User: What is the target?

Advisor: It is HOB18_07025, a UPF0102 protein from Nitrospinaceae, or possibly one domain of it. The site combines strands, loops and helices.

User: Here is the target: MTEKRLKLGREGEDAAVAFLKDKGYRIIQKNFRSKLGEIDIIAQQKETVIFIEVKSRASHQFGHPFNAITPAKQGKIIQVAQSFLAKHRLMGNPARFDVVGLTIDPGNAKAFQIELLENAFQIS

And the starting binder, a nanobody: QVQLVESGGGLVQAGGSLRLSCAASGSISNILSKGWYRQAPGKQRELVATITSAGRTNYADSVKGRFTISRDNAKNTVYLQMNSLKPEDTAVYYCRHLAVRDDGLKSYWGQGTQVTVSS

Structure prediction before any mutation:
């Protein structure tokens, strides 16, 4: 769990948060951790609770699709999200899973190109 | 500061009805849910019912079919209609508004209103 957060670095995470706020997301929490795992960013859009995975890639991968989140990882994220919803008594709210992709500038690791994929996967 | 004020509590015979109201002194933006909670002596506060801004409702199993949550957005008011009351429903009832504010969750709670159901 801690290894995933170390991959993103503080600057990448801050860039993702700023981007999401600019798109009208309201941040509920960053780096939510439970016994089952971790979620990078949790946000609100209207009454919907949005769970956000932040992924990064090197600049030479620009223009390629981001790697899909594996079914196993999706299941883990869903379990952690359900834990969050139960903790805050939000099981009556709709929920969504988004991905923010960061493309890292090889000359400046703090500069990012940012992409948002809404509804990257769903609770079946 | 927005304040929540509950009213409508009191003493009622088993099988009776009460309607609780929760008036907010102003609008709260970015609401995720509004709801009613209750706390009996010596017990943890528990969820009774919630309603979202789009009108989705959720109820604790112990009150389904007997309690109805509703709202009047124009009056900034949330209601709990409680029918077929049982002594086990005796508790202080609290109104909660849950919103997203300042990069976090913010709970607004009322002071509570006592509901006592006599056998």

How do they meet?

Advisor: Numbering each chain sequentially, the binder's CDR1 meets target R26, Q44 and L90, CDR2 gathers around target E47, and CDR3 reaches target K21, I27, I28 and H88. All structures and binding effects here are computed, not measured. Each design modifies the incumbent, the best so far, and is compared with it.

User: If L32→F/S53→K/G104→N goes into the binder, is the complex more or less stable?

Advisor: Much less stable, by prediction, with no reliable pose. In the incumbent, L32 rests against target Q44, E47 and L90, while the backbones of S53 and G104 hydrogen-bond to target E47 and I27. Larger side chains may crowd these contacts, but no single replacement can be blamed.

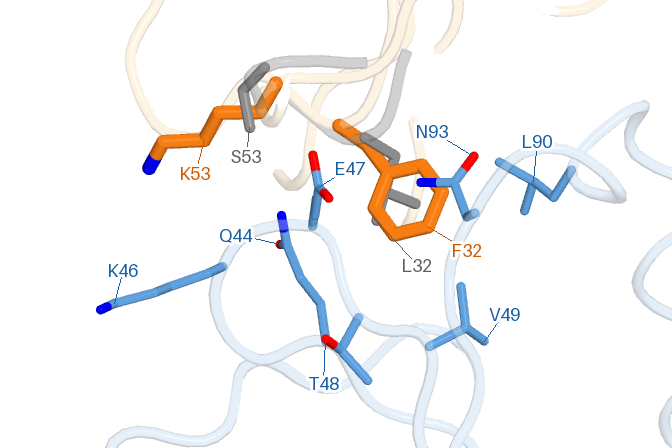
L32→F/S53→K overlaid on the incumbent's pose near target Q44, E47 and L90, with old side chains gray, new ones orange and target residues blue. These views use one predicted model apiece and draw its polar contacts as dashes; the description keeps to bonds found in a majority of the models.

User: Briefly: D103→L and binding?

Advisor: Predicted to impair it. In CDR3, leucine touches target I27 and K30 but gives up aspartate's salt bridge to target K21, a likely cost. The loop's backbone pairing also shifts: position 103 now bonds to target I27, and G104 to target I28.

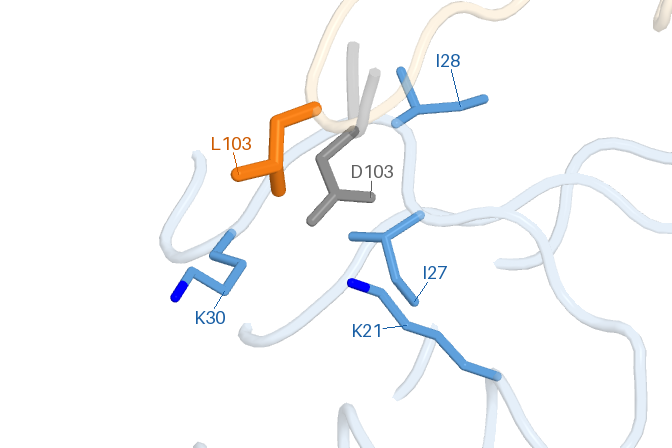
D103→L with target K21, I27 and K30.

User: Does L105→F push affinity up or down?

Advisor: Far down, in the model, which cannot place the binder confidently. CDR3's L105 nestles against target I28 and H88. Phenylalanine is also hydrophobic, so its larger, rigid shape is the likely problem.

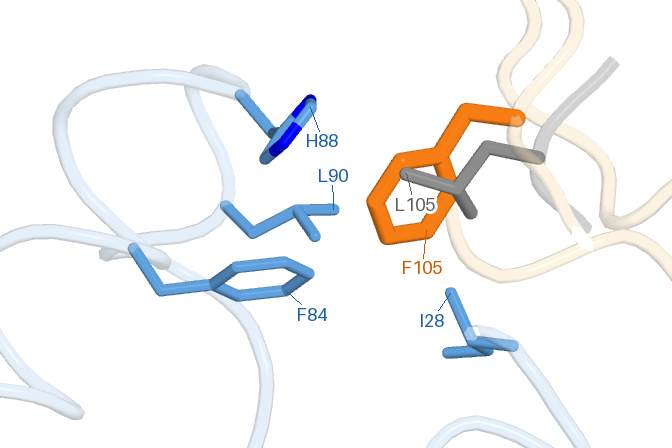
L105→F with target I28, F84 and H88.

User: Is the complex more or less stable with T52→S/L98→F?

Advisor: Much less stable, as computed, and the pose becomes uncertain. T52 hydrogen-bonds to target E47 and leans on target N93; L98 meets target L90. Serine drops a methyl group and phenylalanine adds bulk, and either could spoil the fit.

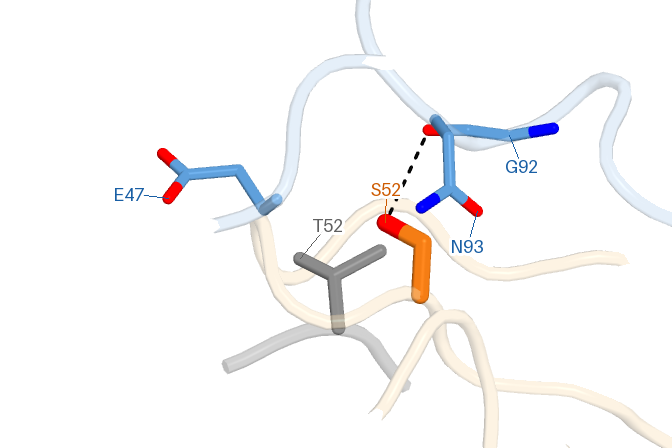
T52→S with target E47 and N93.

User: What does R56→Y/V100→R/G104→N do to binding?

Advisor: It severely impairs predicted binding, leaving no trustworthy pose. The binder loses the charge pairing with target E47, puts arginine where valine lay against target R26, I28 and Q44, and adds a side chain where its backbone pairs with target I27. Any of these could matter.

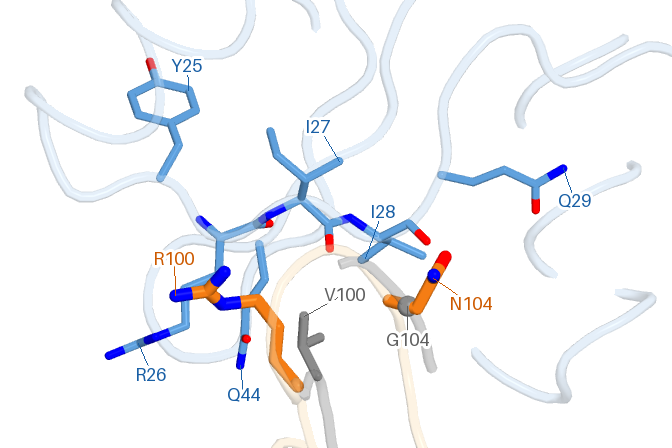
V100→R/G104→N overlaid on the incumbent's pose near target R26, I27 and I28.

User: Your opinion on R96→K: affinity up or down?

Advisor: Up, by prediction, so this becomes the incumbent. At the base of CDR3, arginine only grazes target H88 and R89, and lysine makes no lasting contact. Binder I31 gains a backbone hydrogen bond to target Q44, while L32 slips off target E47. These contacts do not clearly explain the gain.

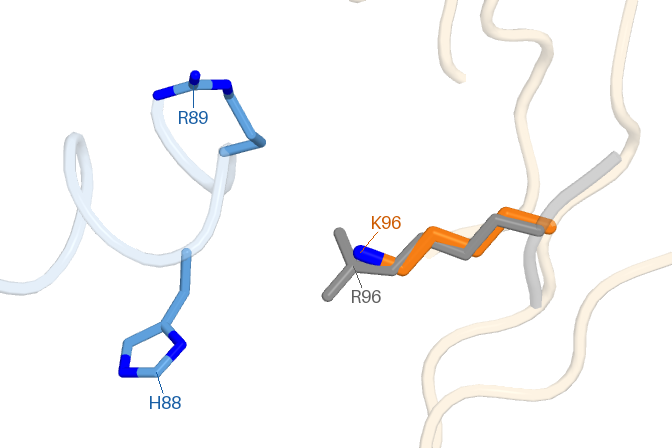
R96→K with target H88 and R89.

User: Would N30→G/A54→G/S107→A make the complex more or less stable?

Advisor: More stable in the model, and all three are carried forward. Position 30 stops touching target R26, but both glycines keep their backbone hydrogen bonds, to target Q44 and E47 respectively. Position 107 has no stable contact either way. Binder L32 gains packing against target E47 and V49, so the trimmed loops may settle closer, though the credit cannot be divided.

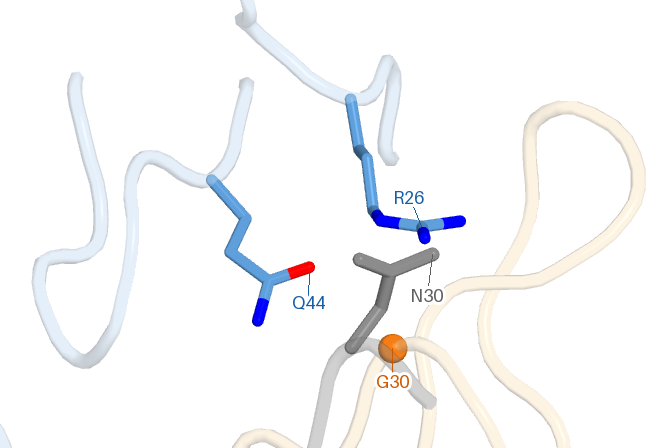
N30→G with target R26 and Q44.

User: Briefly: G30→A/S33→R/N58→Y?

Advisor: Predicted to impair binding greatly. A30 touches target R26, and R33 reaches target R89 and the backbone of H88. But position 58 leaves target G92 and merely brushes R89, while binder L32 loses target E47 and V49. The new contacts may come at the price of seating CDR1 less well.

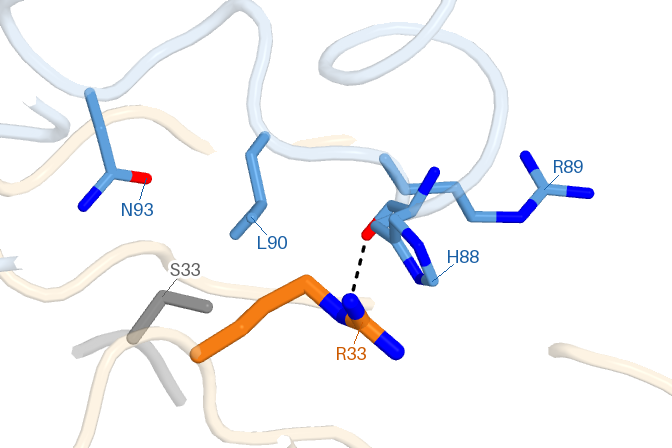
S33→R with target H88 and R89.

User: Does T50→K/K96→I move affinity up or down?

Advisor: Down, as computed. Both positions were marginal to the interface. K50 now hydrogen-bonds to the backbone of target R89, which I96 skims and L98 packs against. However, binder L32, N58 and D103 lose packing with target V49, G92 and I27 respectively, which may outweigh the gains.

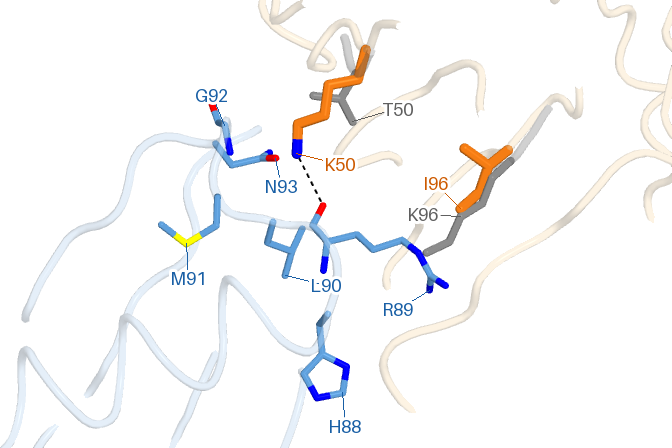
T50→K/K96→I with target H88 and R89.

User: With L32→R/R56→Q, is the complex more or less stable?

Advisor: Far less stable, by prediction, with no dependable pose. Arginine brings charge into leucine's partly hydrophobic seat by target V49 and L90, and glutamine cannot form R56's salt bridge with target E47. Both plausibly contribute.

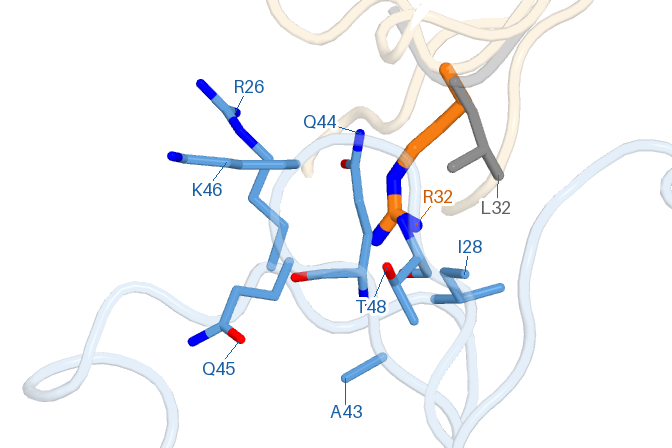
L32→R overlaid on the incumbent's pose near target Q44 and K46.

User: And R56→S alone, for binding?

Advisor: Impairs it, in the model. Arginine pairs with target E47 and lies against P94, whereas serine just grazes target G92. Binder T52 also loses its hold on target E47, and L32 on target V49. The long, positive side chain seems to steady its neighbours too.

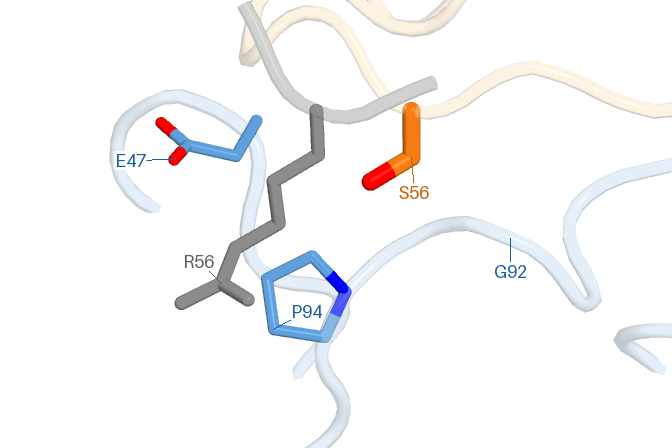
R56→S with target E47, G92 and P94.

User: Which way does S29→T push affinity?

Advisor: Neither way, the prediction suggests, so the incumbent stays. This CDR1 serine scarcely reaches target R26, and threonine makes no persistent contact, so little appears to be at stake.

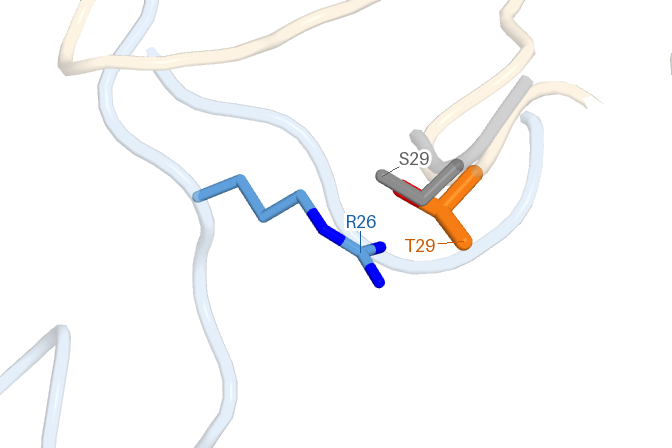
S29→T with target R26.

User: Does G30→W/L105→Y leave the complex more or less stable?

Advisor: Much less stable, as modelled, and no convincing pose emerges. Tryptophan adds bulk where the binder's backbone bonds to target Q44. Tyrosine puts a ring beside target I28 and H88, where phenylalanine alone is already poorly tolerated. Crowding is plausible at either spot.

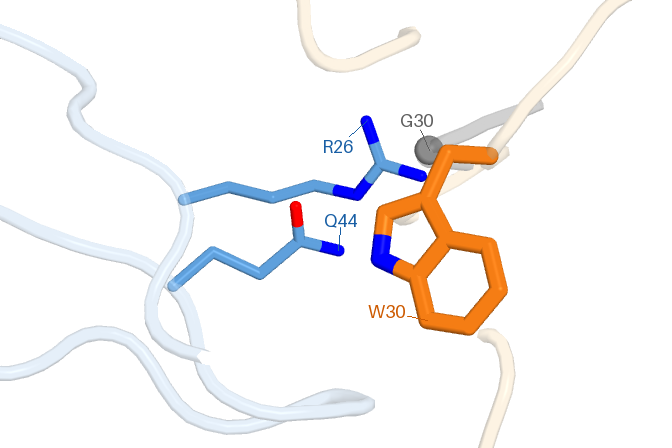
G30→W overlaid on the incumbent's pose near target R26 and Q44.

User: Briefly: V100→R/G104→D and binding?

Advisor: A large predicted loss, with the pose unresolved. Arginine could be repelled by target R26, which valine rests against, and aspartate could disturb the backbone pairing with target I27. Neither replacement is seen alone.

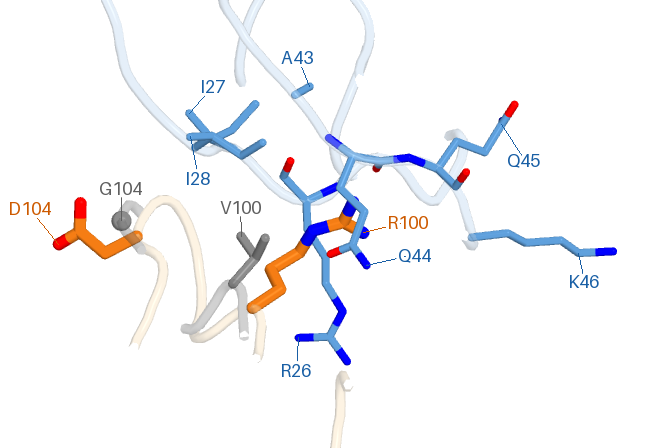
V100→R/G104→D overlaid on the incumbent's pose near target R26, I27 and I28.

User: Is affinity up or down with S53→Y/G104→I?

Advisor: Sharply down, as computed. Position 53 goes from a glancing contact to a backbone hydrogen bond with target E47, but I104 loses glycine's bond to target I27. Binder D103 also loses target I27, and L32 target V49. Every design replacing G104 fares badly, suggesting a need for glycine's small size or flexibility, although each carries other replacements.

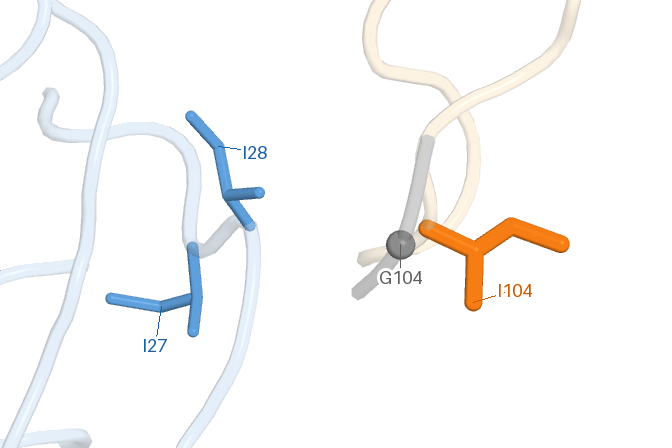
G104→I with target I27 and I28.

User: If G55→L/N58→Y goes in, is the complex more or less stable?

Advisor: More stable, by prediction, making this the incumbent. Position 55 only brushes target E47, before and after. Tyrosine keeps asparagine's contact with target G92 and adds M91, a suitable hydrophobic partner for a ring, while the binder's framework L47 gains target R89. Y58 sits differently alongside A30 and R33, so its value probably depends on context, and L55 may contribute.

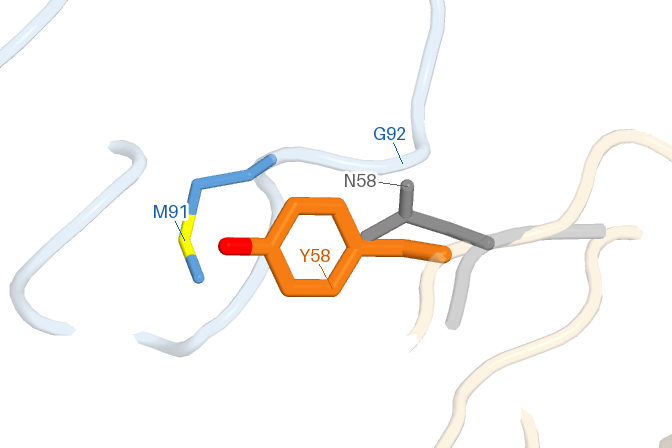
N58→Y with target M91 and G92.

User: What about L32→K and binding?

Advisor: Predicted to impair it severely, with no credible pose. Leucine fits among target Q44, E47, V49 and L90. Lysine could in principle pair with that glutamate, but this spot apparently prefers a compact, uncharged side chain.

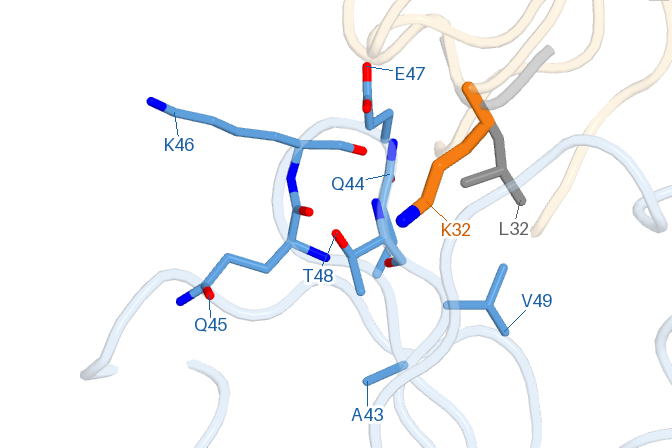
L32→K overlaid on the incumbent's pose near target Q44, E47 and V49.

User: Does I31→L push affinity up or down?

Advisor: Neither direction, it seems from the model, so I31 stays. Both residues hydrogen-bond to target Q44 through the backbone, which probably makes this small change of shape unimportant.

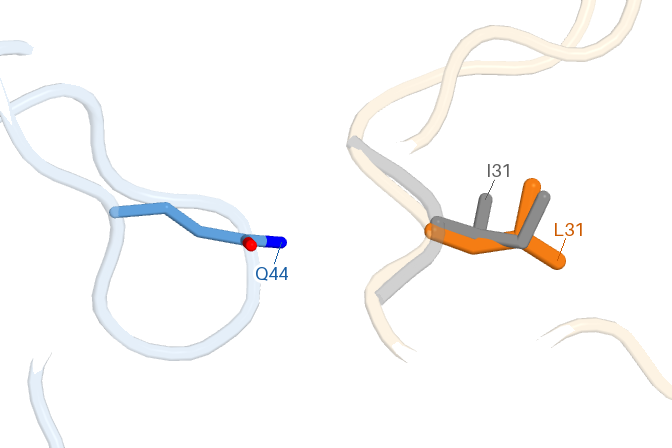
I31→L with target Q44.

User: Which design is best overall?

Advisor: The one carrying N30→G/A54→G/G55→L/N58→Y/R96→K/S107→A. It is predicted to bind far better than the start, with a confidently modelled interface.

Its sequence is: QVQLVESGGGLVQAGGSLRLSCAASGSISGILSKGWYRQAPGKQRELVATITSGLRTYYADSVKGRFTISRDNAKNTVYLQMNSLKPEDTAVYYCKHLAVRDDGLKAYWGQGTQVTVSS

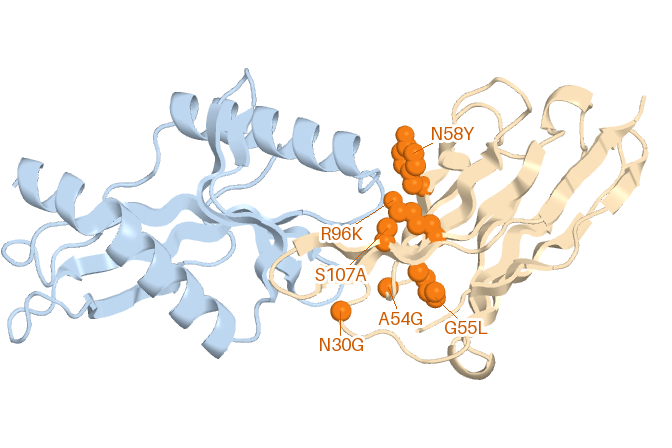
The final complex, with the target pale blue, the binder pale orange and side chains differing from the start as orange spheres.

User: What does this target want from a binder?

Advisor: The predictions favor leucine at binder 32, against target V49 and L90, and at 105, against target I28 and H88. They favor two salt bridges, binder R56 to target E47 and binder D103 to target K21.

With less certainty, since these change only in combination, they favor binder T52 beside target E47, aliphatic L98 and V100 against target L90 and I28, and Y58 over target M91. Glycine suits binder 30, 54 and 104, where the backbone does the bonding. Lysine is preferred to arginine at 96, for unclear reasons, while 29 and 31 tolerate conservative replacements.

The predictions argue against positive charge at binder 32 and probably 100, rings at 105, side chains at 104, and giving up either salt bridge.